A nanobody against a Flavobacterium 2'-5' RNA ligase

Target, the ligase or possibly one domain of it: MKQIPMYSLVIFPYLEQQNLVKLFKKSLKTEIGWFGSFNSEAHITIINLESELALGLYLNRIKDFCKTITPHKVMFNSFNSFGNHTFYISPDDESQLYLNKIIITLHKFIGFEVKNANAHITIARGLDEERMKKAKQQFSSTIINFEFICNCICVRRFNEQTKQYSDIIEKINFK

Starting nanobody (VHH): EVQLVESGGGVVQPGGSLRLSCVASRIISLSDAVAWYRQTPGNQRDWLATIYLFGITSYADSVKGRFTVSRDNAKNTVYLQMNSLRPEDTALYYCRDLLRDYWGQGTLVTVSS

The site combined a helical stretch of the target, from Glu16 to Glu31, with a second segment running from a helix at Gln138 into a loop as far as Ile144. It offered both nonpolar side chains (Leu20, Leu23, Phe24, Ile144) and polar ones (Ser27, Thr30, Ser140, Ser141, Thr142). The starting nanobody met it through CDR2, with further contacts from CDR1, CDR3 and the framework.

All structures, and every gain, loss or lack of change described here, came from computation rather than measurement. Each candidate was made from and compared with the reference, the best design up to that point. Residues are numbered sequentially along each chain, without an antibody numbering scheme, and all edits were to the nanobody.

(1) Ser58Arg replaced a CDR2 serine that hydrogen-bonded to target Thr142. The edit was predicted to destabilize the complex greatly, and the starting design remained the reference. No reliable binding pose emerged. Arginine can also donate hydrogen bonds, but it was probably too long for a gap that a short hydroxyl side chain had bridged.

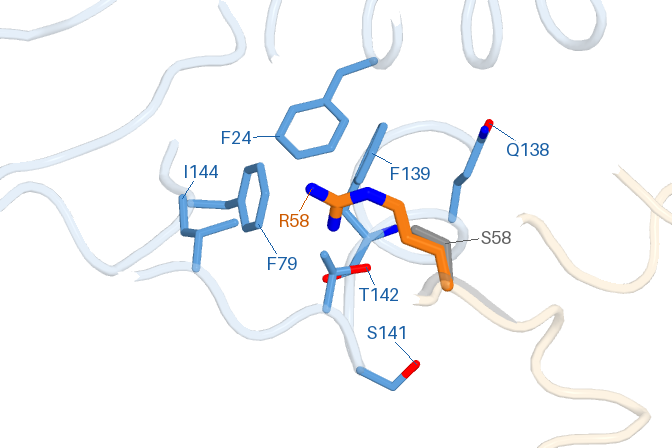
Ser58Arg overlaid on the reference pose near target Gln138, Ser141 and Thr142, with the old side chain in gray, the new one in orange and target residues in blue. In every panel, a dashed line is a polar contact in that particular model; some don't hold up in repeat predictions, and the text doesn't count them.

(2) Tyr52Phe/Phe54Ile/Thr57Lys altered CDR2. Tyr52 had lain against target Leu23, Phe24 and Ser27, hydrogen-bonding to the last; Phe54 had covered target Glu16 and Leu20; and the Thr57 backbone had bonded to target Thr142. Predicted affinity was much lower, and the candidate was dropped. Its position on the target was uncertain. Losing a hydroxyl, losing a ring and adding a charge could each have contributed.

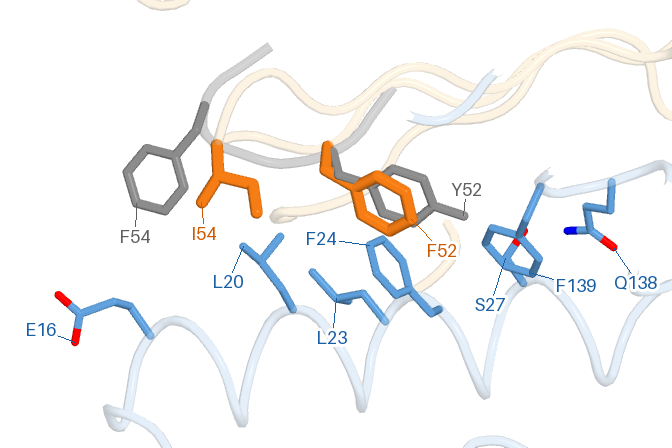
Tyr52Phe and Phe54Ile superposed on the reference pose beside target Glu16, Leu20, Leu23, Phe24 and Ser27.

(3) Ile56Asp/Leu98Asn/Leu99Tyr changed three aliphatic residues. Ile56 in CDR2 had nestled among target Leu20, Phe24 and Ile144, while in CDR3 Leu98 had met target Ser27 and Leu99 had grazed target Lys26. The set was predicted to destabilize the complex severely and was not kept. No dependable pose was found. A carboxylate among nonpolar residues would be costly to shield from water, although that edit was not tested separately.

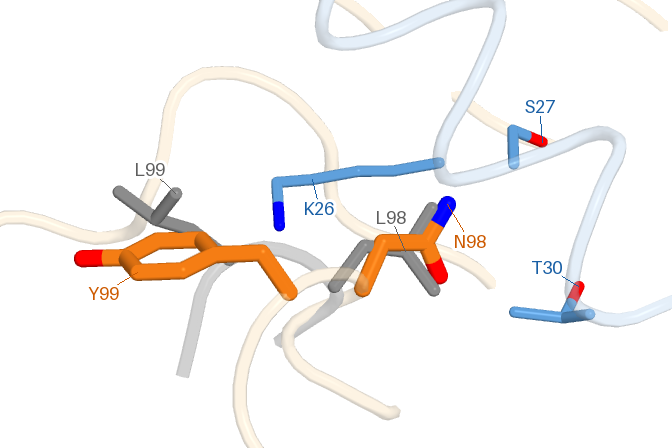
Leu98Asn and Leu99Tyr placed on the reference pose near target Lys26, Ser27 and Thr30.

(4) Ala33Tyr enlarged a CDR1 residue whose methyl group rested on target Leu23. Predicted affinity fell steeply, leaving the reference unchanged. The candidate could not be placed on the target with confidence. Because alanine already reached the leucine, there was probably no room for a phenol ring.

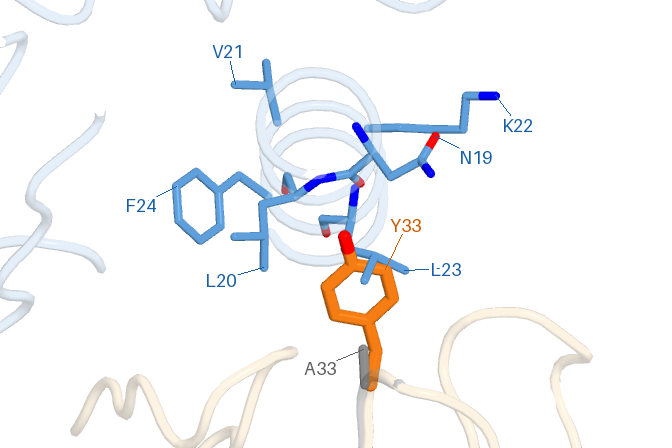
Ala33Tyr overlaid on the reference pose at the target helix from Asn19 to Phe24.

(5) Ile56Val removed one carbon from the CDR2 side chain that touched target Leu20, Phe24 and Ile144. This was predicted to stabilize the complex, and the candidate became the reference. Val56 retained only the contact with target Phe24. Elsewhere, nanobody Asp32 and Leu53 reached target Leu23 and the Tyr59 backbone bonded to target Ser141, while framework Lys64 lost its hydrogen bond to target Ser140. The gain may have come from a small reseating of the nanobody in this background, since the valine itself touched less.

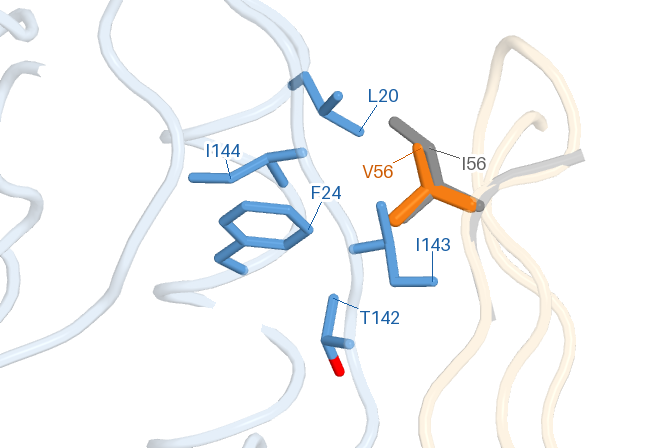
Ile56Val beside target Leu20, Phe24 and Ile144.

(6) Tyr59Leu exchanged a CDR2 residue whose backbone hydrogen-bonded to target Ser141. Predicted affinity was essentially unchanged, and the edit was not adopted. Leu59 made the same bond, and nanobody Lys64 regained its bond to target Ser140. The tolerance was consistent with a contact made by the main chain, which needed no aromatic ring.

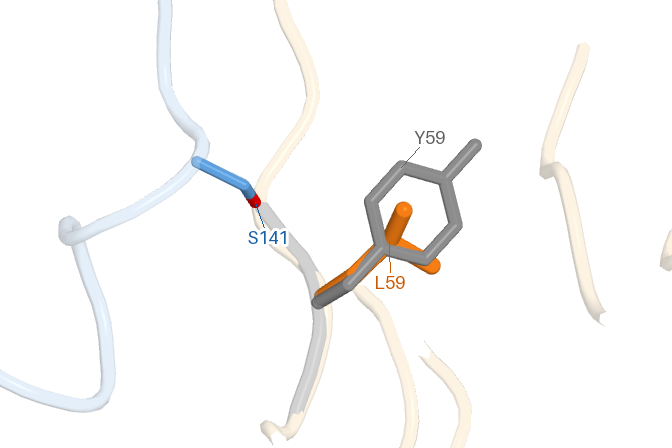
Tyr59Leu next to target Ser141.

(7) Leu53Phe put an aromatic ring at a CDR2 position in contact with target Leu23. The complex was predicted to be much less stable, so the reference stood. Phe53 reached target Asn19 and Leu20 as well as Leu23, but nanobody Leu99 lost a contact it had been making with target Leu23. The bulkier side chain may have disturbed the fit around that leucine; touching more residues brought no advantage.

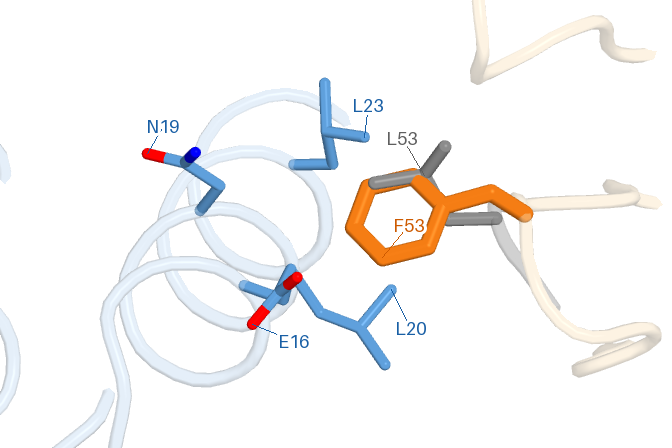
Leu53Phe facing target Asn19, Leu20 and Leu23.

(8) Thr50Arg/Tyr52His/Ser58Asp fell within CDR2. Thr50 had only brushed target Ser27, Tyr52 had spanned target Leu20, Leu23, Phe24 and Ser27 with a hydrogen bond to the serine, and Ser58 had bonded to target Thr142. Far lower affinity was predicted, and the edits were discarded. The modelling settled on no trustworthy pose. Two new charges and a smaller, more polar ring may have suited this largely uncharged patch poorly, but their effects could not be separated.

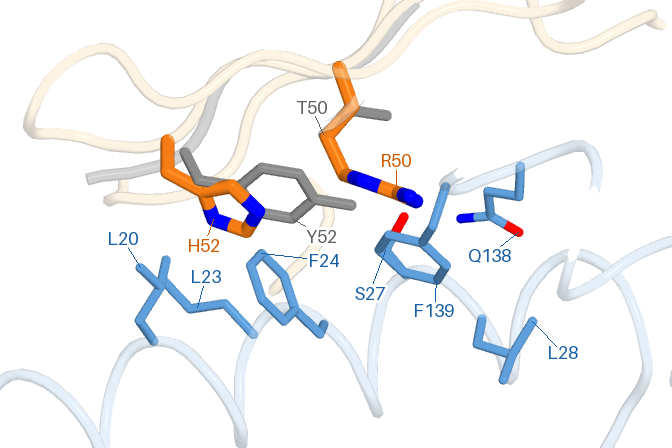
Thr50Arg and Tyr52His superposed on the reference pose near target Leu23, Phe24, Ser27 and Phe139.

(9) Tyr52Arg changed only the tyrosine that lay across target Leu20, Leu23 and Phe24 and bonded to target Ser27. It was predicted to destabilize the complex strongly and was set aside. The binding mode was left unresolved. A flexible, charged side chain was presumably a poor substitute for a flat ring on this nonpolar surface.

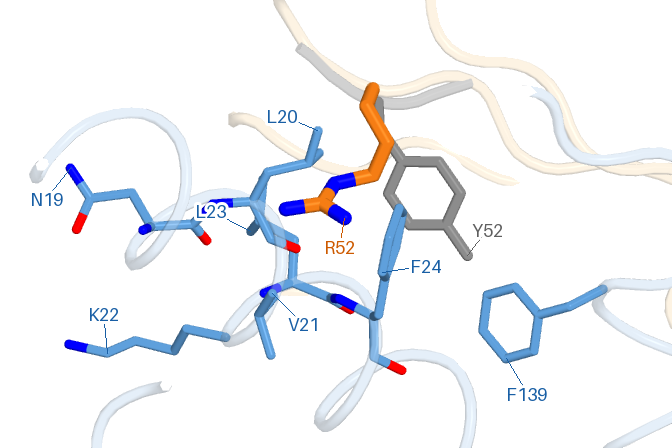
Tyr52Arg placed on the reference pose near target Leu20, Leu23, Phe24 and Phe139.

(10) Thr50His/Ser58Met/Tyr59Leu affected a marginal contact with target Ser27, the side-chain bond to target Thr142 and the backbone bond to target Ser141, respectively. Predicted affinity dropped sharply, and the reference was retained. No convincing pose was obtained. As Tyr59Leu had been neutral alone, the likelier causes were added bulk at position 50 or the replacement of the Ser58 hydroxyl with a longer, nonpolar chain.

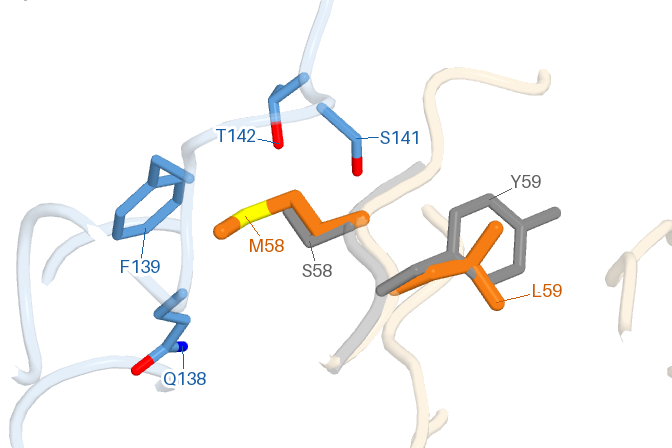
Ser58Met and Tyr59Leu overlaid on the reference pose beside target Gln138, Ser141 and Thr142.

(11) Leu53Pro replaced the CDR2 leucine that rested against target Leu23. Predicted affinity was higher, and this candidate, carrying Val56 and Pro53, became the reference. Pro53 kept the contact, and Arg96 in CDR3 gained a hydrogen bond to target Thr30. Nanobody Asp32 left target Leu23, and framework Tyr37 lost a bond to target Glu31. Together with the phenylalanine result, this suggested that position 53 favored a compact nonpolar residue. Proline may also have stiffened the loop in a suitable shape.

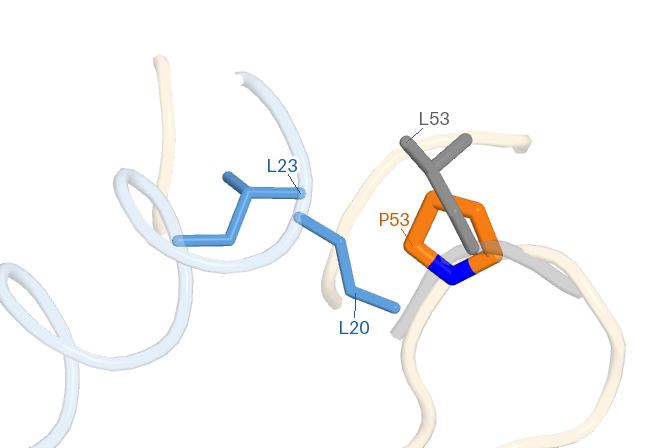
Leu53Pro facing target Leu20 and Leu23.

(12) Ala33Asp introduced a charge at the CDR1 contact with target Leu23. A large destabilization of the complex was predicted, and alanine was kept. The candidate had no well-defined pose. Aspartate would have pressed a carboxylate against a hydrocarbon surface, and, like tyrosine, it may simply have been too large.

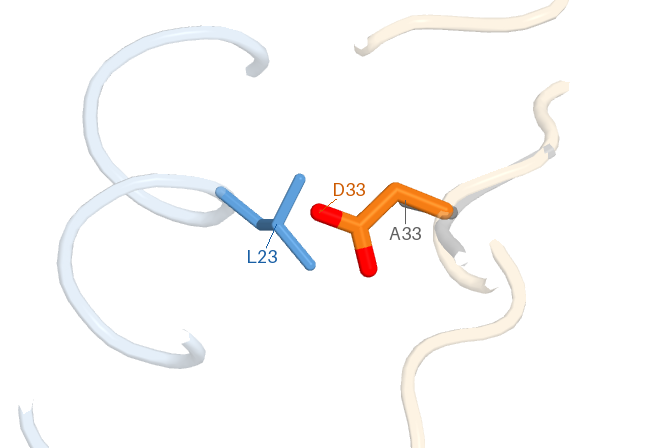
Ala33Asp superposed on the reference pose at target Leu23.

(13) Tyr52Leu substituted an aliphatic side chain for the ring that covered target Leu20, Leu23 and Phe24 and bonded to target Ser27. Predicted affinity was far lower, and the edit was rejected. No placement on the target was reliable. Hydrophobicity alone thus seemed insufficient, as leucine lacked the reach, flat face and hydroxyl of tyrosine.

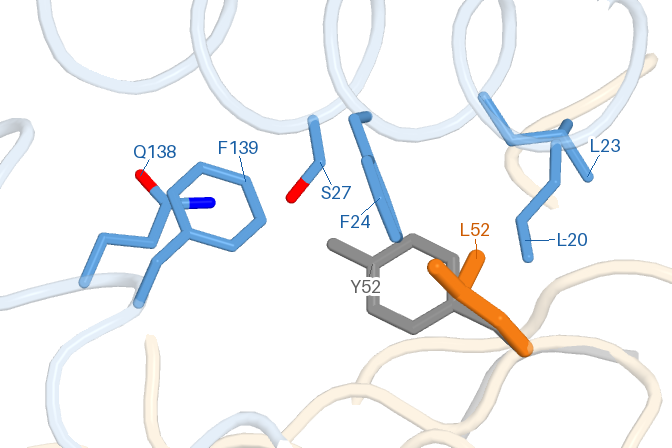
Tyr52Leu placed on the reference pose near target Leu20, Leu23, Phe24 and Ser27.

(14) Thr50Ala/Tyr52Phe/Arg96Asn altered the faint contact of Thr50 with target Ser27, the broad helix contact and Ser27 bond of Tyr52, and the bond from Arg96 to target Thr30. The combination was predicted to destabilize the complex substantially and was not carried forward. Phe52 touched the same residues as tyrosine but could not form the hydrogen bond, and neither Ala50 nor Asn96 held a stable contact. Nanobody Pro53 reached target Leu20, while Ser58 lost its bond to target Thr142. The missing polar links plausibly explained the decline, though no single edit could be blamed.

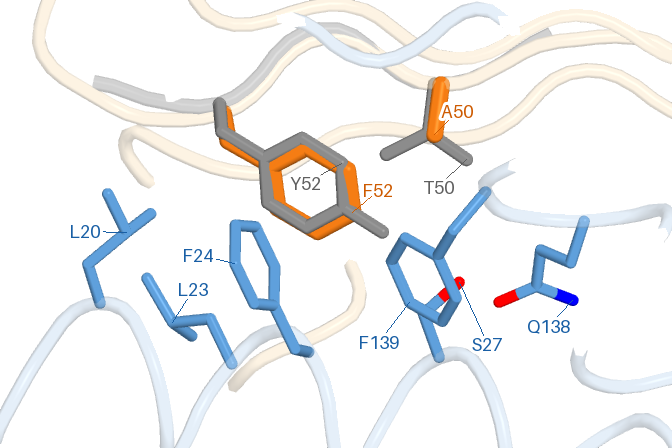
Thr50Ala and Tyr52Phe near target Leu23, Phe24 and Ser27.

(15) Thr57Tyr/Ser58Thr/Leu99Pro changed two CDR2 residues bonded to target Thr142, Thr57 through its backbone, and the CDR3 leucine lying against target Leu23 and Lys26. Much lower affinity was predicted, and the reference stayed. Tyr57 only skimmed the target loop, whereas Thr58 bonded to target Ser141, Thr142 and the Gln138 backbone. Pro99 still met target Leu23 and made a backbone bond to target Lys26. Nanobody Leu98 also reached that lysine, and Tyr52 lost its close packing against target Ser27. With several hydrogen bonds gained, the contacts did not readily explain the result.

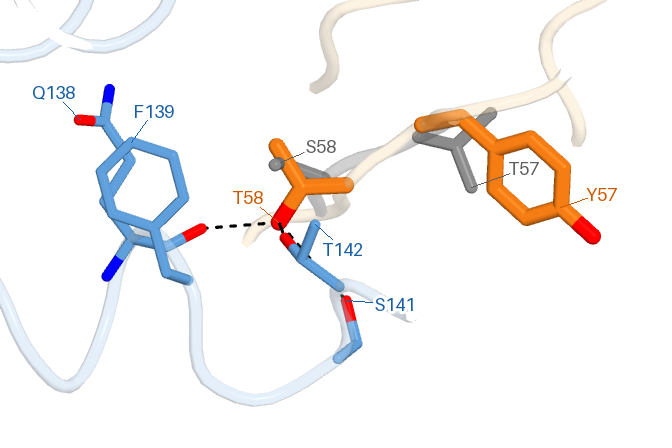
Thr57Tyr and Ser58Thr beside target Gln138, Ser141 and Thr142.

(16) Val56Ile/Arg96Gln/Leu98Val restored the starting residue at position 56 and changed two in CDR3. Val56 had touched target Phe24, Arg96 had bonded to target Thr30, and Leu98 had met target Ser27. Together the edits were predicted to stabilize the complex, and all passed into the new reference. Ile56 contacted target Leu20 and Ile144, Gln96 kept the Thr30 bond without a charge, and Val98 met target Lys26 and Ser27. In the framework, Tyr37 regained its bond to target Glu31 and Trp103 reached target Thr30. Nanobody Tyr52 no longer packed closely against target Ser27, and Thr57 lost its backbone bond to target Thr142. Smaller CDR3 side chains may have let the framework approach the helix, but no edit was isolated, and isoleucine was not shown to be better than valine.

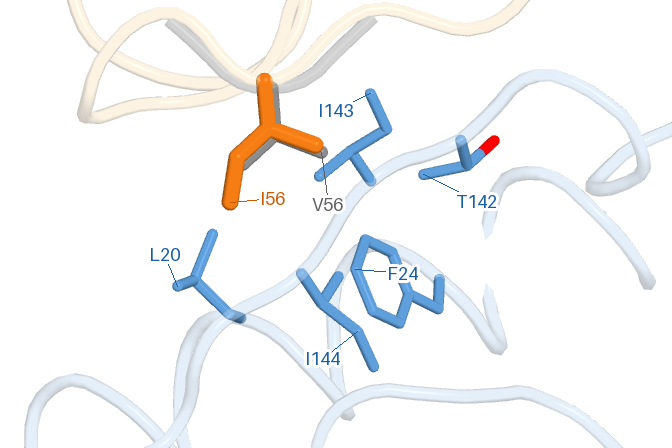
Val56Ile beside target Leu20, Phe24 and Ile144.

(17) Ser58Tyr/Tyr59Trp/Leu99Phe enlarged three residues. Ser58 had bonded to target Thr142, the Tyr59 backbone had bonded to target Ser141, and Leu99 had rested on target Leu23 and Lys26. Predicted affinity decreased greatly, and the reference was unchanged. No credible pose was found. Crowding was a reasonable explanation, particularly at position 58 given the arginine result, although the other edits may have contributed.

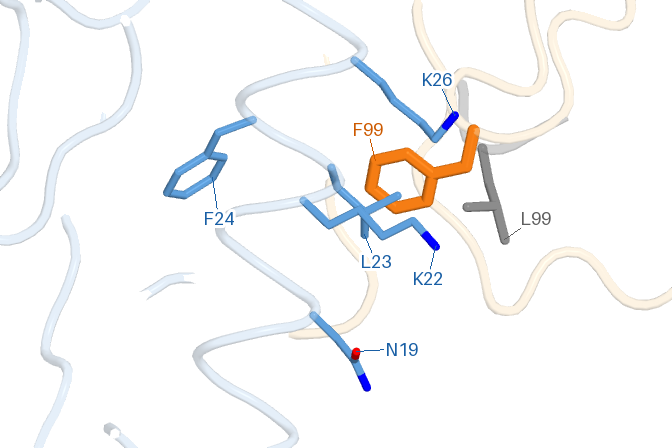
Leu99Phe overlaid on the reference pose near target Lys22, Leu23 and Lys26.

The best design overall was candidate 16: EVQLVESGGGVVQPGGSLRLSCVASRIISLSDAVAWYRQTPGNQRDWLATIYPFGITSYADSVKGRFTVSRDNAKNTVYLQMNSLRPEDTALYYCQDVLRDYWGQGTLVTVSS

It differed from the start by Leu53Pro/Arg96Gln/Leu98Val, position 56 having returned to isoleucine. Its predicted affinity was far higher than that of the starting nanobody, and its interface was modelled with confidence.

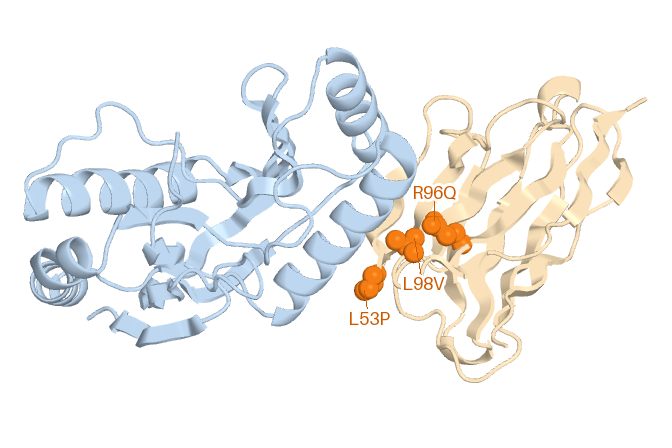
The final complex, with the target in pale blue, the nanobody in pale orange and the side chains that differ from the start as orange spheres.

For this target, the predictions favored a close, mostly nonpolar fit around Leu20, Leu23 and Phe24. On the nanobody this meant alanine at 33, a compact proline at 53, valine or isoleucine at 56, and above all tyrosine at 52, whose ring covered the helix while its hydroxyl bonded to target Ser27. Phe54 and Leu99 extended this surface, although neither was varied alone.

At the edges, the favored design used uncharged hydrogen-bonding groups: Ser58 for target Thr142, Tyr37 for target Glu31, and Gln96 for target Thr30, the last arriving together with the small, nonpolar Val98. Position 59 bonded to target Ser141 through its backbone and accepted tyrosine or leucine. The predictions argued against aromatic bulk at 33 or 53, charge against the nonpolar helix face, any of the tested replacements of Tyr52, and long side chains at 58. Additional contacts were not in themselves a sign of higher predicted affinity.